Scientist: The target is a DUF736 domain-containing protein from Rhizobium: MTTIGKFKKSNNNAFSGGIFTVELQSSDVHIIPFSTPVSANAPSHRVIVGGVEIGVAWTRLAPKDGHYLRLDLDEPSFAAPIYADLFKDQIGEGFTLVLARGATPQGGG

The starting binder is a nanobody, numbered sequentially along the chain: QVQLVESGGGLVQAGGSLRLSCAASGFTFPIFGMAWYRQAPGKEREWVAAIFPRTGRTKYADSVKGRFTISRDNAKNTVYLQMNSLKPEDTAVYYCYVSDGEEYWGQGTQVTVSA

Folding the sequences together gives this model.
């Protein structure tokens, strides 16, 4: 389990915070919901870094963690896509972004 | 002003092919998030395929993998959906989605696949 970022949830189901890895270092990260309701197989959020969209996220449900976001981030400077999970902290109002090693993107849900 | 113009929909028999196009105008930069969605009567709009804005990596819904191909021509600001081996369950209105930090949706193009 490797923490790569911290976020706060704002109104309208959006998140703001930072991601800090070797390939991506920014405190200007926004995870913004799509404005049109879509089916569960669709991405639920866009991921924007410094004003540039670099990925999407899906809302997932885990039995022990409840709802979380699975992020799929990709930029030409990355050696490989970054997959990560955003979980609500057990204490407080924050959210923690955790690196997901070797994960396959969630295309269906 | 940004405009998305979808074309290429129509009536086709099962097993046939169609190619959808979505021409985007009013953008100043050629690399954008692009996707196709579809909506059948009485159902939620569902995601079909996407291209990541800067790498061009593609992703597909399980229901269309191996049959549909999303592509783009950045010089023309156009995204395509090649649909092969079409099935009656692919019948839907297909919507182009483009993002440049703001979200844009096309008007939709009808695809009808007869048995």
């Amino acid at each position: 389990m490797t923490t790569i970022g911290k976020f706060k949830k704002s109104n309208n189901n959006a998140f703001s915070g930072g991601i800090f890895t070797v390939e991506l270092q920014s405190s200007d990260v926004h995870i913004i919901p799509f404005s049109t309701p879509v089916s569960a197989n669709a991405p639920s959020h866009r991921v924007i870094v410094g004003g540039v969209e670099i990925g999407v996220a899906w809302t997932r449900l885990a039995p022990k963690d409840g709802h979380y976001l699975r992020l799929d981030l990709d930029e030409p400077s990355f050696a490989a896509p970054i997959y990560a999970d955003l979980f609500k902290d057990q204490i407080g109002e924050g959210f923690t972004l955790v690196l997901a090693r070797g994960a396959t993107p969630q295309g269906g849900g | 002003q940004v405009q998305l113009v979808e074309s290429g929909g129509g009536l086709v028999q099962a097993g046939g092919s169609l190619r959808l196009s979505c021409a985007a105008s009013g953008f100043t930069f050629p690399i954008f998030g692009m996707a196709w969605y579809r909506q059948a009567p009485g159902k939620e709009r569902e995601w079909v395929a996407a291209i990541f804005p800067r790498t061009g990596r593609t992703k597909y819904a399980d229901s269309v993998k191996g049959r549909f191909t999303i592509s783009r021509d950045n010089a023309k600001n156009t995204v395509y959906l090649q649909m092969n081996s079409l099935k009656p369950e692919d019948t839907a209105v297909y919507y182009c989605y483009v993002s440049d930090g703001e979200e844009y949706w096309g008007q939709g193009t009808q695809v009808t696949v007869s048995a």

All structures and changes in binding here are predicted, not measured.

Scientist: Does changing the binder's Pro53 to Arg in CDR2, with Gly101 to Ala in CDR3, help or hurt?

Colleague: Neither; predicted binding is about the same. Pro53 only brushes the target's Glu53, and Gly101 its Arg46 and Ile48. Neither replacement makes steady contact, and the binder's Phe52 leaves the target's Asp72. The starting design remains the baseline.

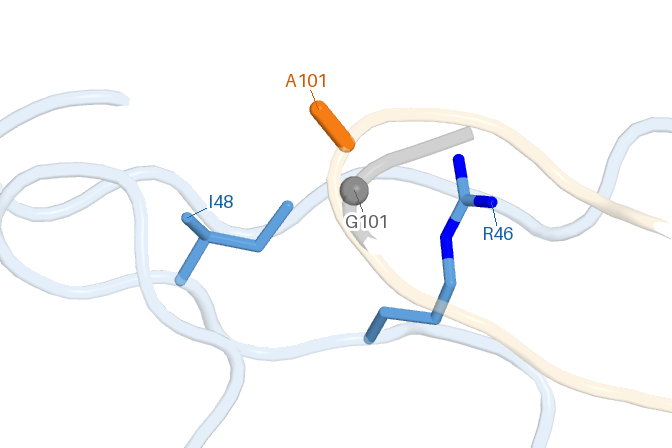
Gly101 to Ala near Arg46 and Ile48, with old side chains gray, new ones orange and target residues blue. Dashes in these pictures mark polar contacts in a single prediction; the discussion ignores those that don't recur across predictions.

Scientist: With Pro53 to Ile and, in CDR3, Asp100 to Ser, the design binds about as well as the baseline. True or false?

Colleague: False; it is predicted to bind better and becomes the baseline. Neither new residue steadily touches the target, while the binder's Phe52 loses packing on Asp72 and Asp74, and its Arg54 on Glu75. The contacts don't explain the gain, and neither substitution can be credited alone.

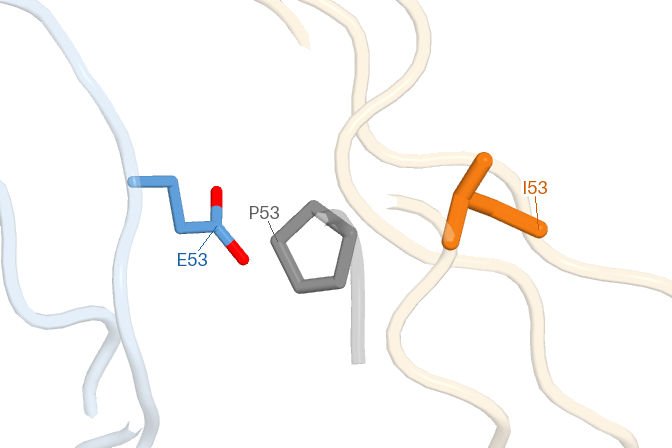
Pro53 to Ile near the target's Glu53.

Scientist: Should Gly101 to Lys bind worse than this baseline?

Colleague: No, it should bind better by prediction, so it is carried forward. Gly101's backbone hydrogen bonds to the target's Arg46. Lysine hardly reaches Arg46, but the binder's Ser100 takes over the backbone bond, and its Trp47 gains contact with Gly108. The benefit may be indirect, through the loop's shape.

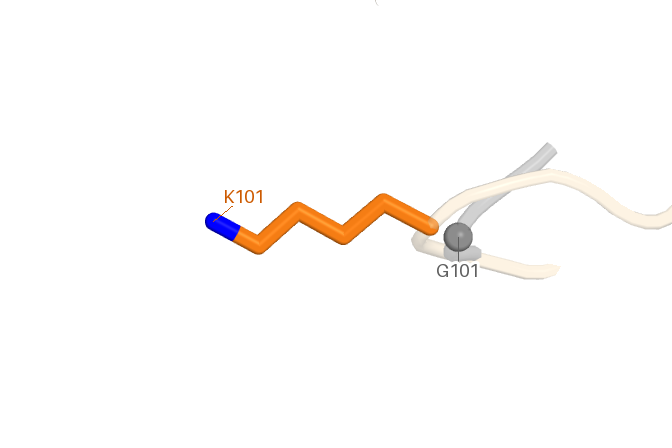
Gly101 to Lys, with no target residue close enough to draw.

Scientist: Does Phe32 to His in CDR1, with Lys101 to Gly, help or hurt?

Colleague: It hurts predicted binding badly. Phe32 rests against the target's Val52 and Glu53, whereas the smaller, more polar histidine keeps only Glu53. Gly101 grazes Arg46 as lysine does, but the Ser100 bond and the Gly108 contact disappear. New contacts from the binder's Phe52 and Thr55 to Asp74 don't compensate. Either substitution could contribute.

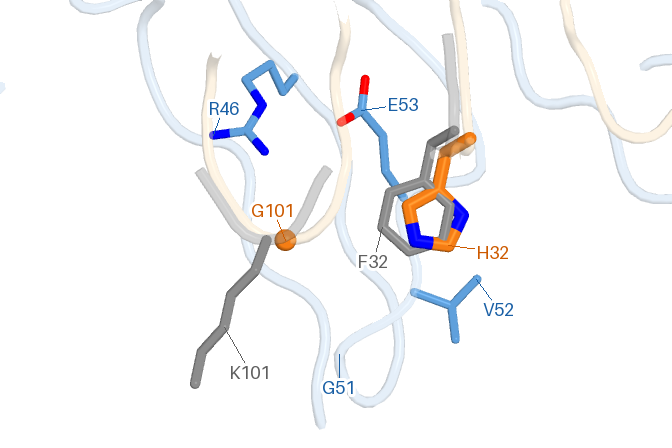
Phe32 to His and Lys101 to Gly, with the target's Arg46, Val52 and Glu53.

Scientist: Phe32 to Asn, with Glu102 to Arg in CDR3, roughly matches the baseline. True or false?

Colleague: False; computed binding is far worse. Asparagine also keeps Glu53 and loses Val52. Position 102 only skims the target's Arg46 with either charge, so the lost hydrophobic contact is the more visible suspect, though this pair can't settle it.

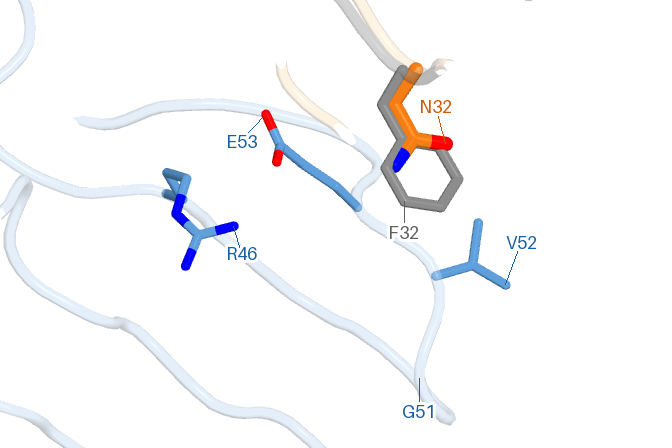
Phe32 to Asn near the target's Val52 and Glu53.

Scientist: Should Phe32 to Asn alone bind worse?

Colleague: Yes, it is predicted to be far worse even alone. Asparagine trades the ring's packing for a hydrogen bond to the target's Glu53 backbone, and the binder shifts. Framework residues Tyr37, Arg45 and Trp47 lose contacts with the target's Val38, Ser39 and Asn41 respectively, though others form nearby. I infer that the ring on Val52 helps seat the whole nanobody.

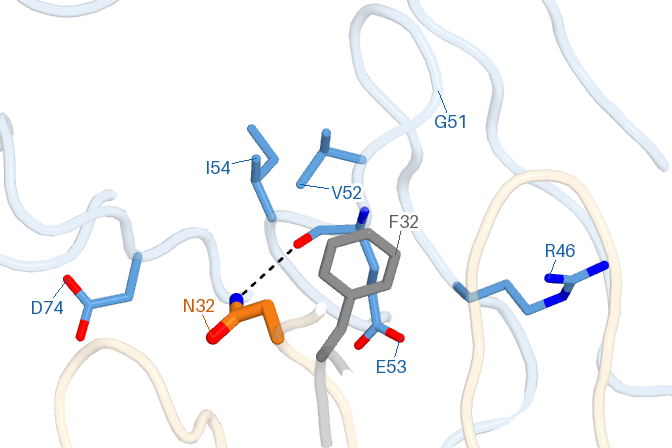
Phe32 to Asn, with the target's Val52, Glu53 and Ile54.

Scientist: What about Thr55 to Lys in CDR2 with Ser99 to Ile in CDR3: help or harm?

Colleague: Serious harm, in the prediction. In the baseline, Thr55 sits against the target's Asp74 and Glu75, and Ser99 hydrogen bonds to its Glu53. This design has no reliable placement on the target. Lysine may be too long despite its complementary charge, and isoleucine lacks serine's hydroxyl, but their effects can't be separated.

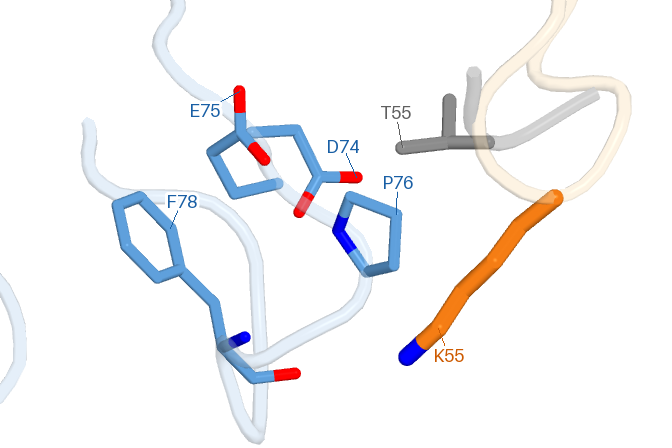
Thr55 to Lys laid onto the baseline pose, near the target's Asp74, Glu75 and Pro76.

Scientist: Phe52 to Met in CDR2, with Glu103 to Met in CDR3, leaves binding about equal. True or false?

Colleague: False; it is expected to bind far worse, and its position is uncertain. Phe52 normally lies against the target's Val56. Glu103 packs against Phe34 and Arg46 and hydrogen bonds to both the side chain and backbone of Ser35. Methionine can't reproduce those bonds, a plausible cause, though losing the ring may matter too.

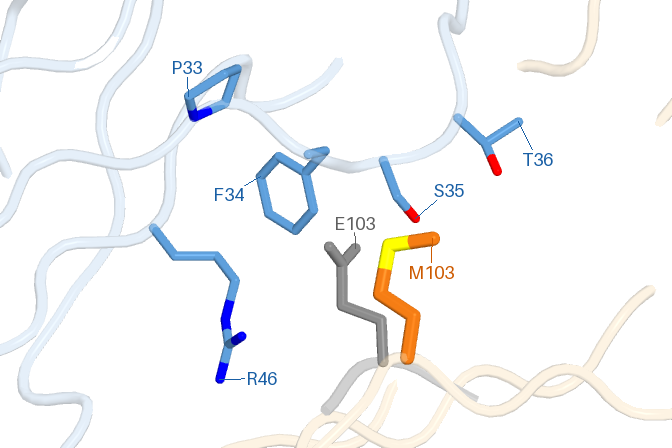
Glu103 to Met laid onto the baseline pose, near the target's Phe34, Ser35 and Arg46.

Scientist: Would Arg57 to Tyr, in CDR2, bind worse than the baseline?

Colleague: Yes, much worse by prediction, with no convincing bound arrangement. Arg57 forms salt bridges with the target's Asp72 and Asp74, packs against Pro81 and hydrogen bonds to Tyr83. Neutral tyrosine can't pair with those acids in the same way, which probably removes an anchor.

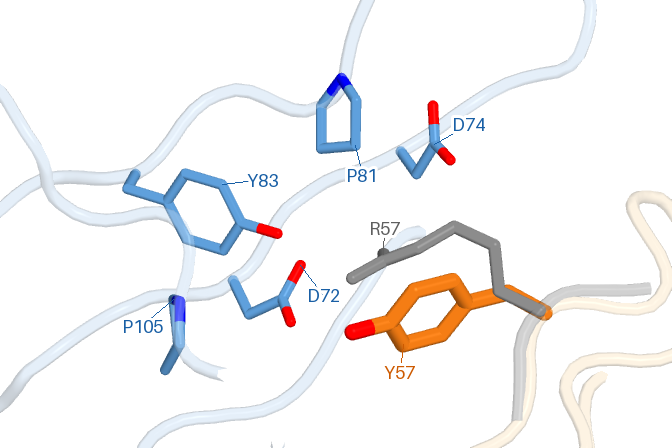
Arg57 to Tyr laid onto the baseline pose, near the target's Asp72, Asp74, Pro81 and Tyr83.

Scientist: Does Glu102 to Trp help or hurt?

Colleague: It hurts modelled binding greatly, and no dependable pose emerges. Glu102 only grazes the target's Arg46, so direct contacts don't explain this. A bulky ring in place of an acid might disturb CDR3.

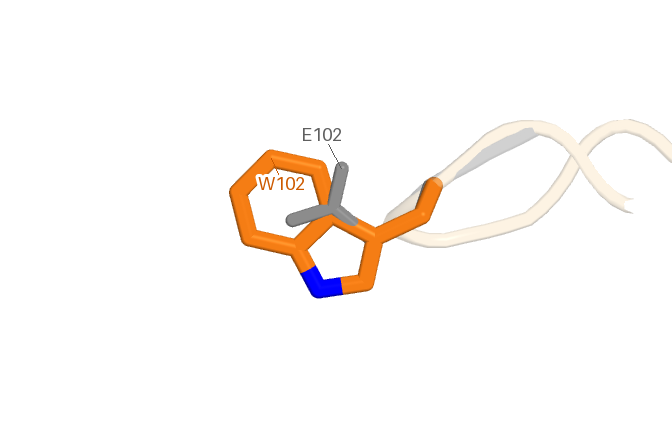
Glu102 to Trp laid onto the baseline pose, with no target residue close enough to draw.

Scientist: Tyr97 to Phe, in CDR3, binds about as well as the baseline. True or false?

Colleague: False; predicted binding improves, making this the baseline. Both rings pack against the target's Phe34, and dropping the hydroxyl may suit that nonpolar neighbor. The binder's Glu103 also shifts its packing from Arg46 to Ser35, and its Trp47 leaves Gly108.

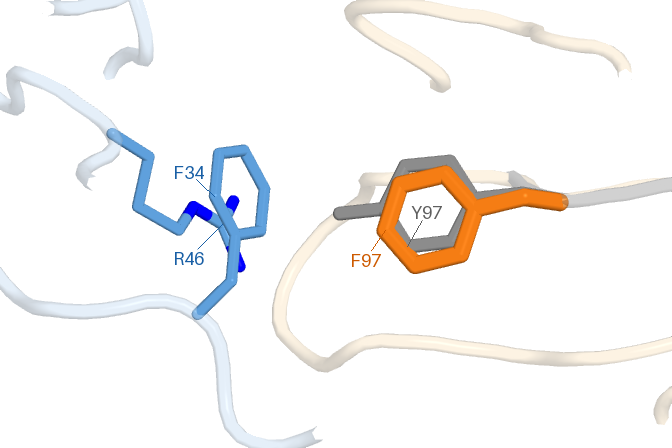
Tyr97 to Phe near the target's Phe34 and Arg46.

Scientist: Should Phe32 to Gln with Ser99 to Ala bind worse?

Colleague: Yes, far worse in the prediction. Glutamine touches the target's Glu53 but loses Val52, like the other polar replacements. Alanine gives up serine's hydrogen bond to Glu53 and lies against Phe34 and Arg46 instead. The binder's Arg45 also loses its backbone bond to Ser39, and Phe52 leaves Val56. Both substitutions may share the blame.

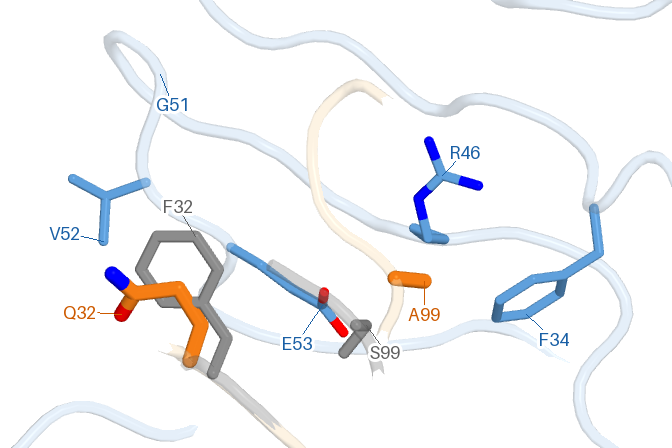
Phe32 to Gln and Ser99 to Ala, with the target's Phe34, Arg46, Val52 and Glu53.

Scientist: Does Gly33 to Asn, in CDR1, help or hurt?

Colleague: Neither; computed binding is about level, so the baseline stays. Glycine has no steady contact, and asparagine only brushes the target's Glu53 and Val56. There seems to be room for this side chain, but little for it to grip.

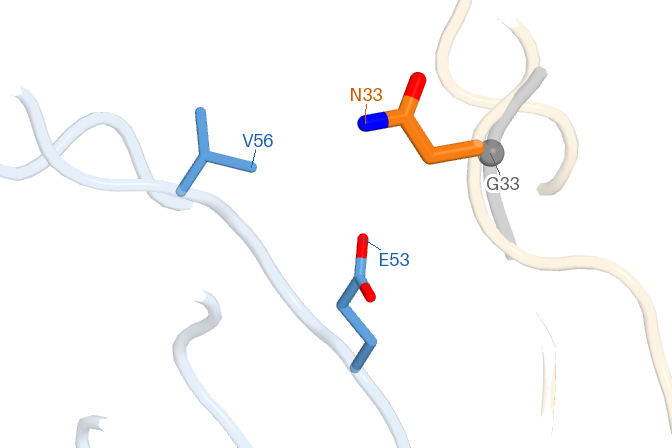
Gly33 to Asn near the target's Glu53 and Val56.

Scientist: Thr55 to Ile binds about as well as the baseline. True or false?

Colleague: False; it is predicted to bind far worse. Isoleucine keeps threonine's contacts with the target's Asp74 and Glu75 and reaches Pro76, while the binder's Arg54 loses Pro76. That exchange hardly explains so large a drop. Perhaps this acidic patch prefers a small polar neighbor.

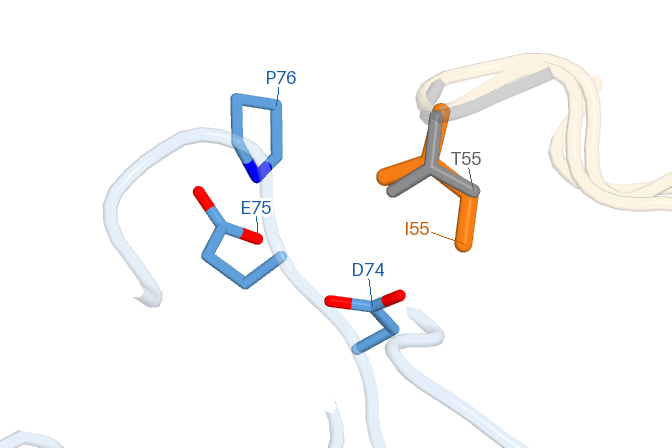
Thr55 to Ile near the target's Asp74, Glu75 and Pro76.

Scientist: Would Phe32 to Met with Arg57 to Ala bind worse?

Colleague: Yes, predicted binding falls sharply, with no trustworthy pose. Alanine can't make arginine's salt bridges to the target's Asp72 and Asp74, and methionine removes the ring from Val52 and Glu53. With both changed, we can't tell whether methionine alone would serve.

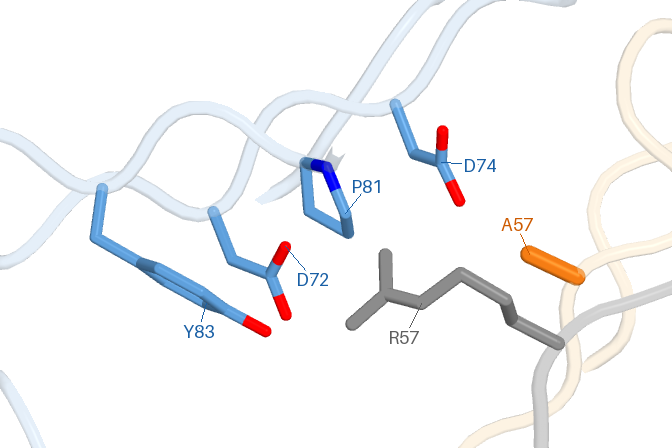
Arg57 to Ala laid near the target's Asp72, Asp74, Pro81 and Tyr83.

Scientist: Does Phe52 to Trp help or hurt?

Colleague: Neither; expected binding is about the same, and Phe52 stays. Both rings rest on the target's Val56, so the larger one appears to fit without adding anything.

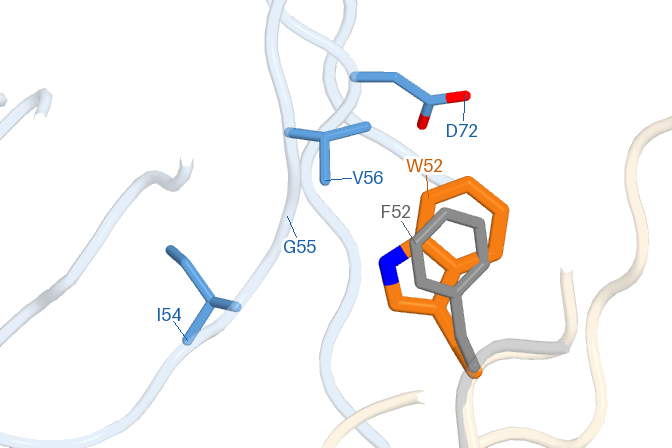
Phe52 to Trp near the target's Gly55, Val56 and Asp72.

Scientist: Which design comes out best overall?

Colleague: The one combining Pro53 to Ile, Tyr97 to Phe, Asp100 to Ser and Gly101 to Lys. It is predicted to bind far better than the start, with moderate confidence in the interface. Its sequence is: QVQLVESGGGLVQAGGSLRLSCAASGFTFPIFGMAWYRQAPGKEREWVAAIFIRTGRTKYADSVKGRFTISRDNAKNTVYLQMNSLKPEDTAVYYCFVSSKEEYWGQGTQVTVSA

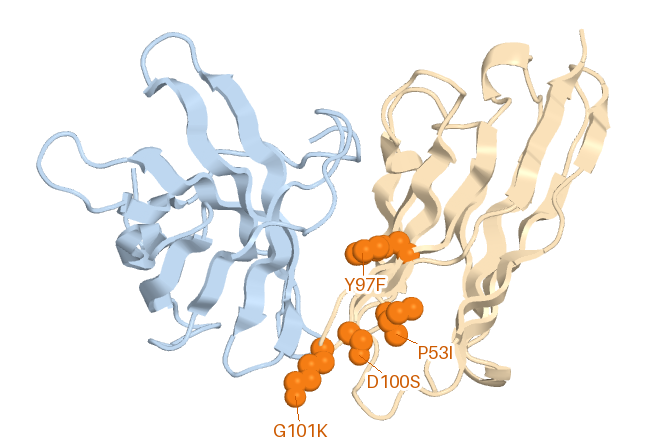
The final complex, with the target pale blue, the binder pale orange and the changed side chains as orange spheres.

Scientist: What does this target want from a binder?

Colleague: The predictions favor aromatic rings on its hydrophobic spots: binder Phe32 on Val52, Phe97 on Phe34, and Phe or Trp at 52 on Val56. They favor positive charge facing its acids, with Arg57 at Asp72 and Asp74, and small, polar Thr55 alongside. Arg54 pairs with Glu75 and Lys59 with Asp72, though neither is varied here.

In CDR3, they favor keeping the hydrogen bonds from binder Ser99 to Glu53, Ser100's backbone to Arg46, and Glu103 to Ser35, with lysine over glycine at 101. Framework residues Tyr37, Arg45, Trp47 and Trp105 hold the target's loop from Thr36 to Pro43. The predictions argue against polar replacements for Phe32, losing the charge at 57, a larger hydrophobic side chain at 55, and tryptophan at 102.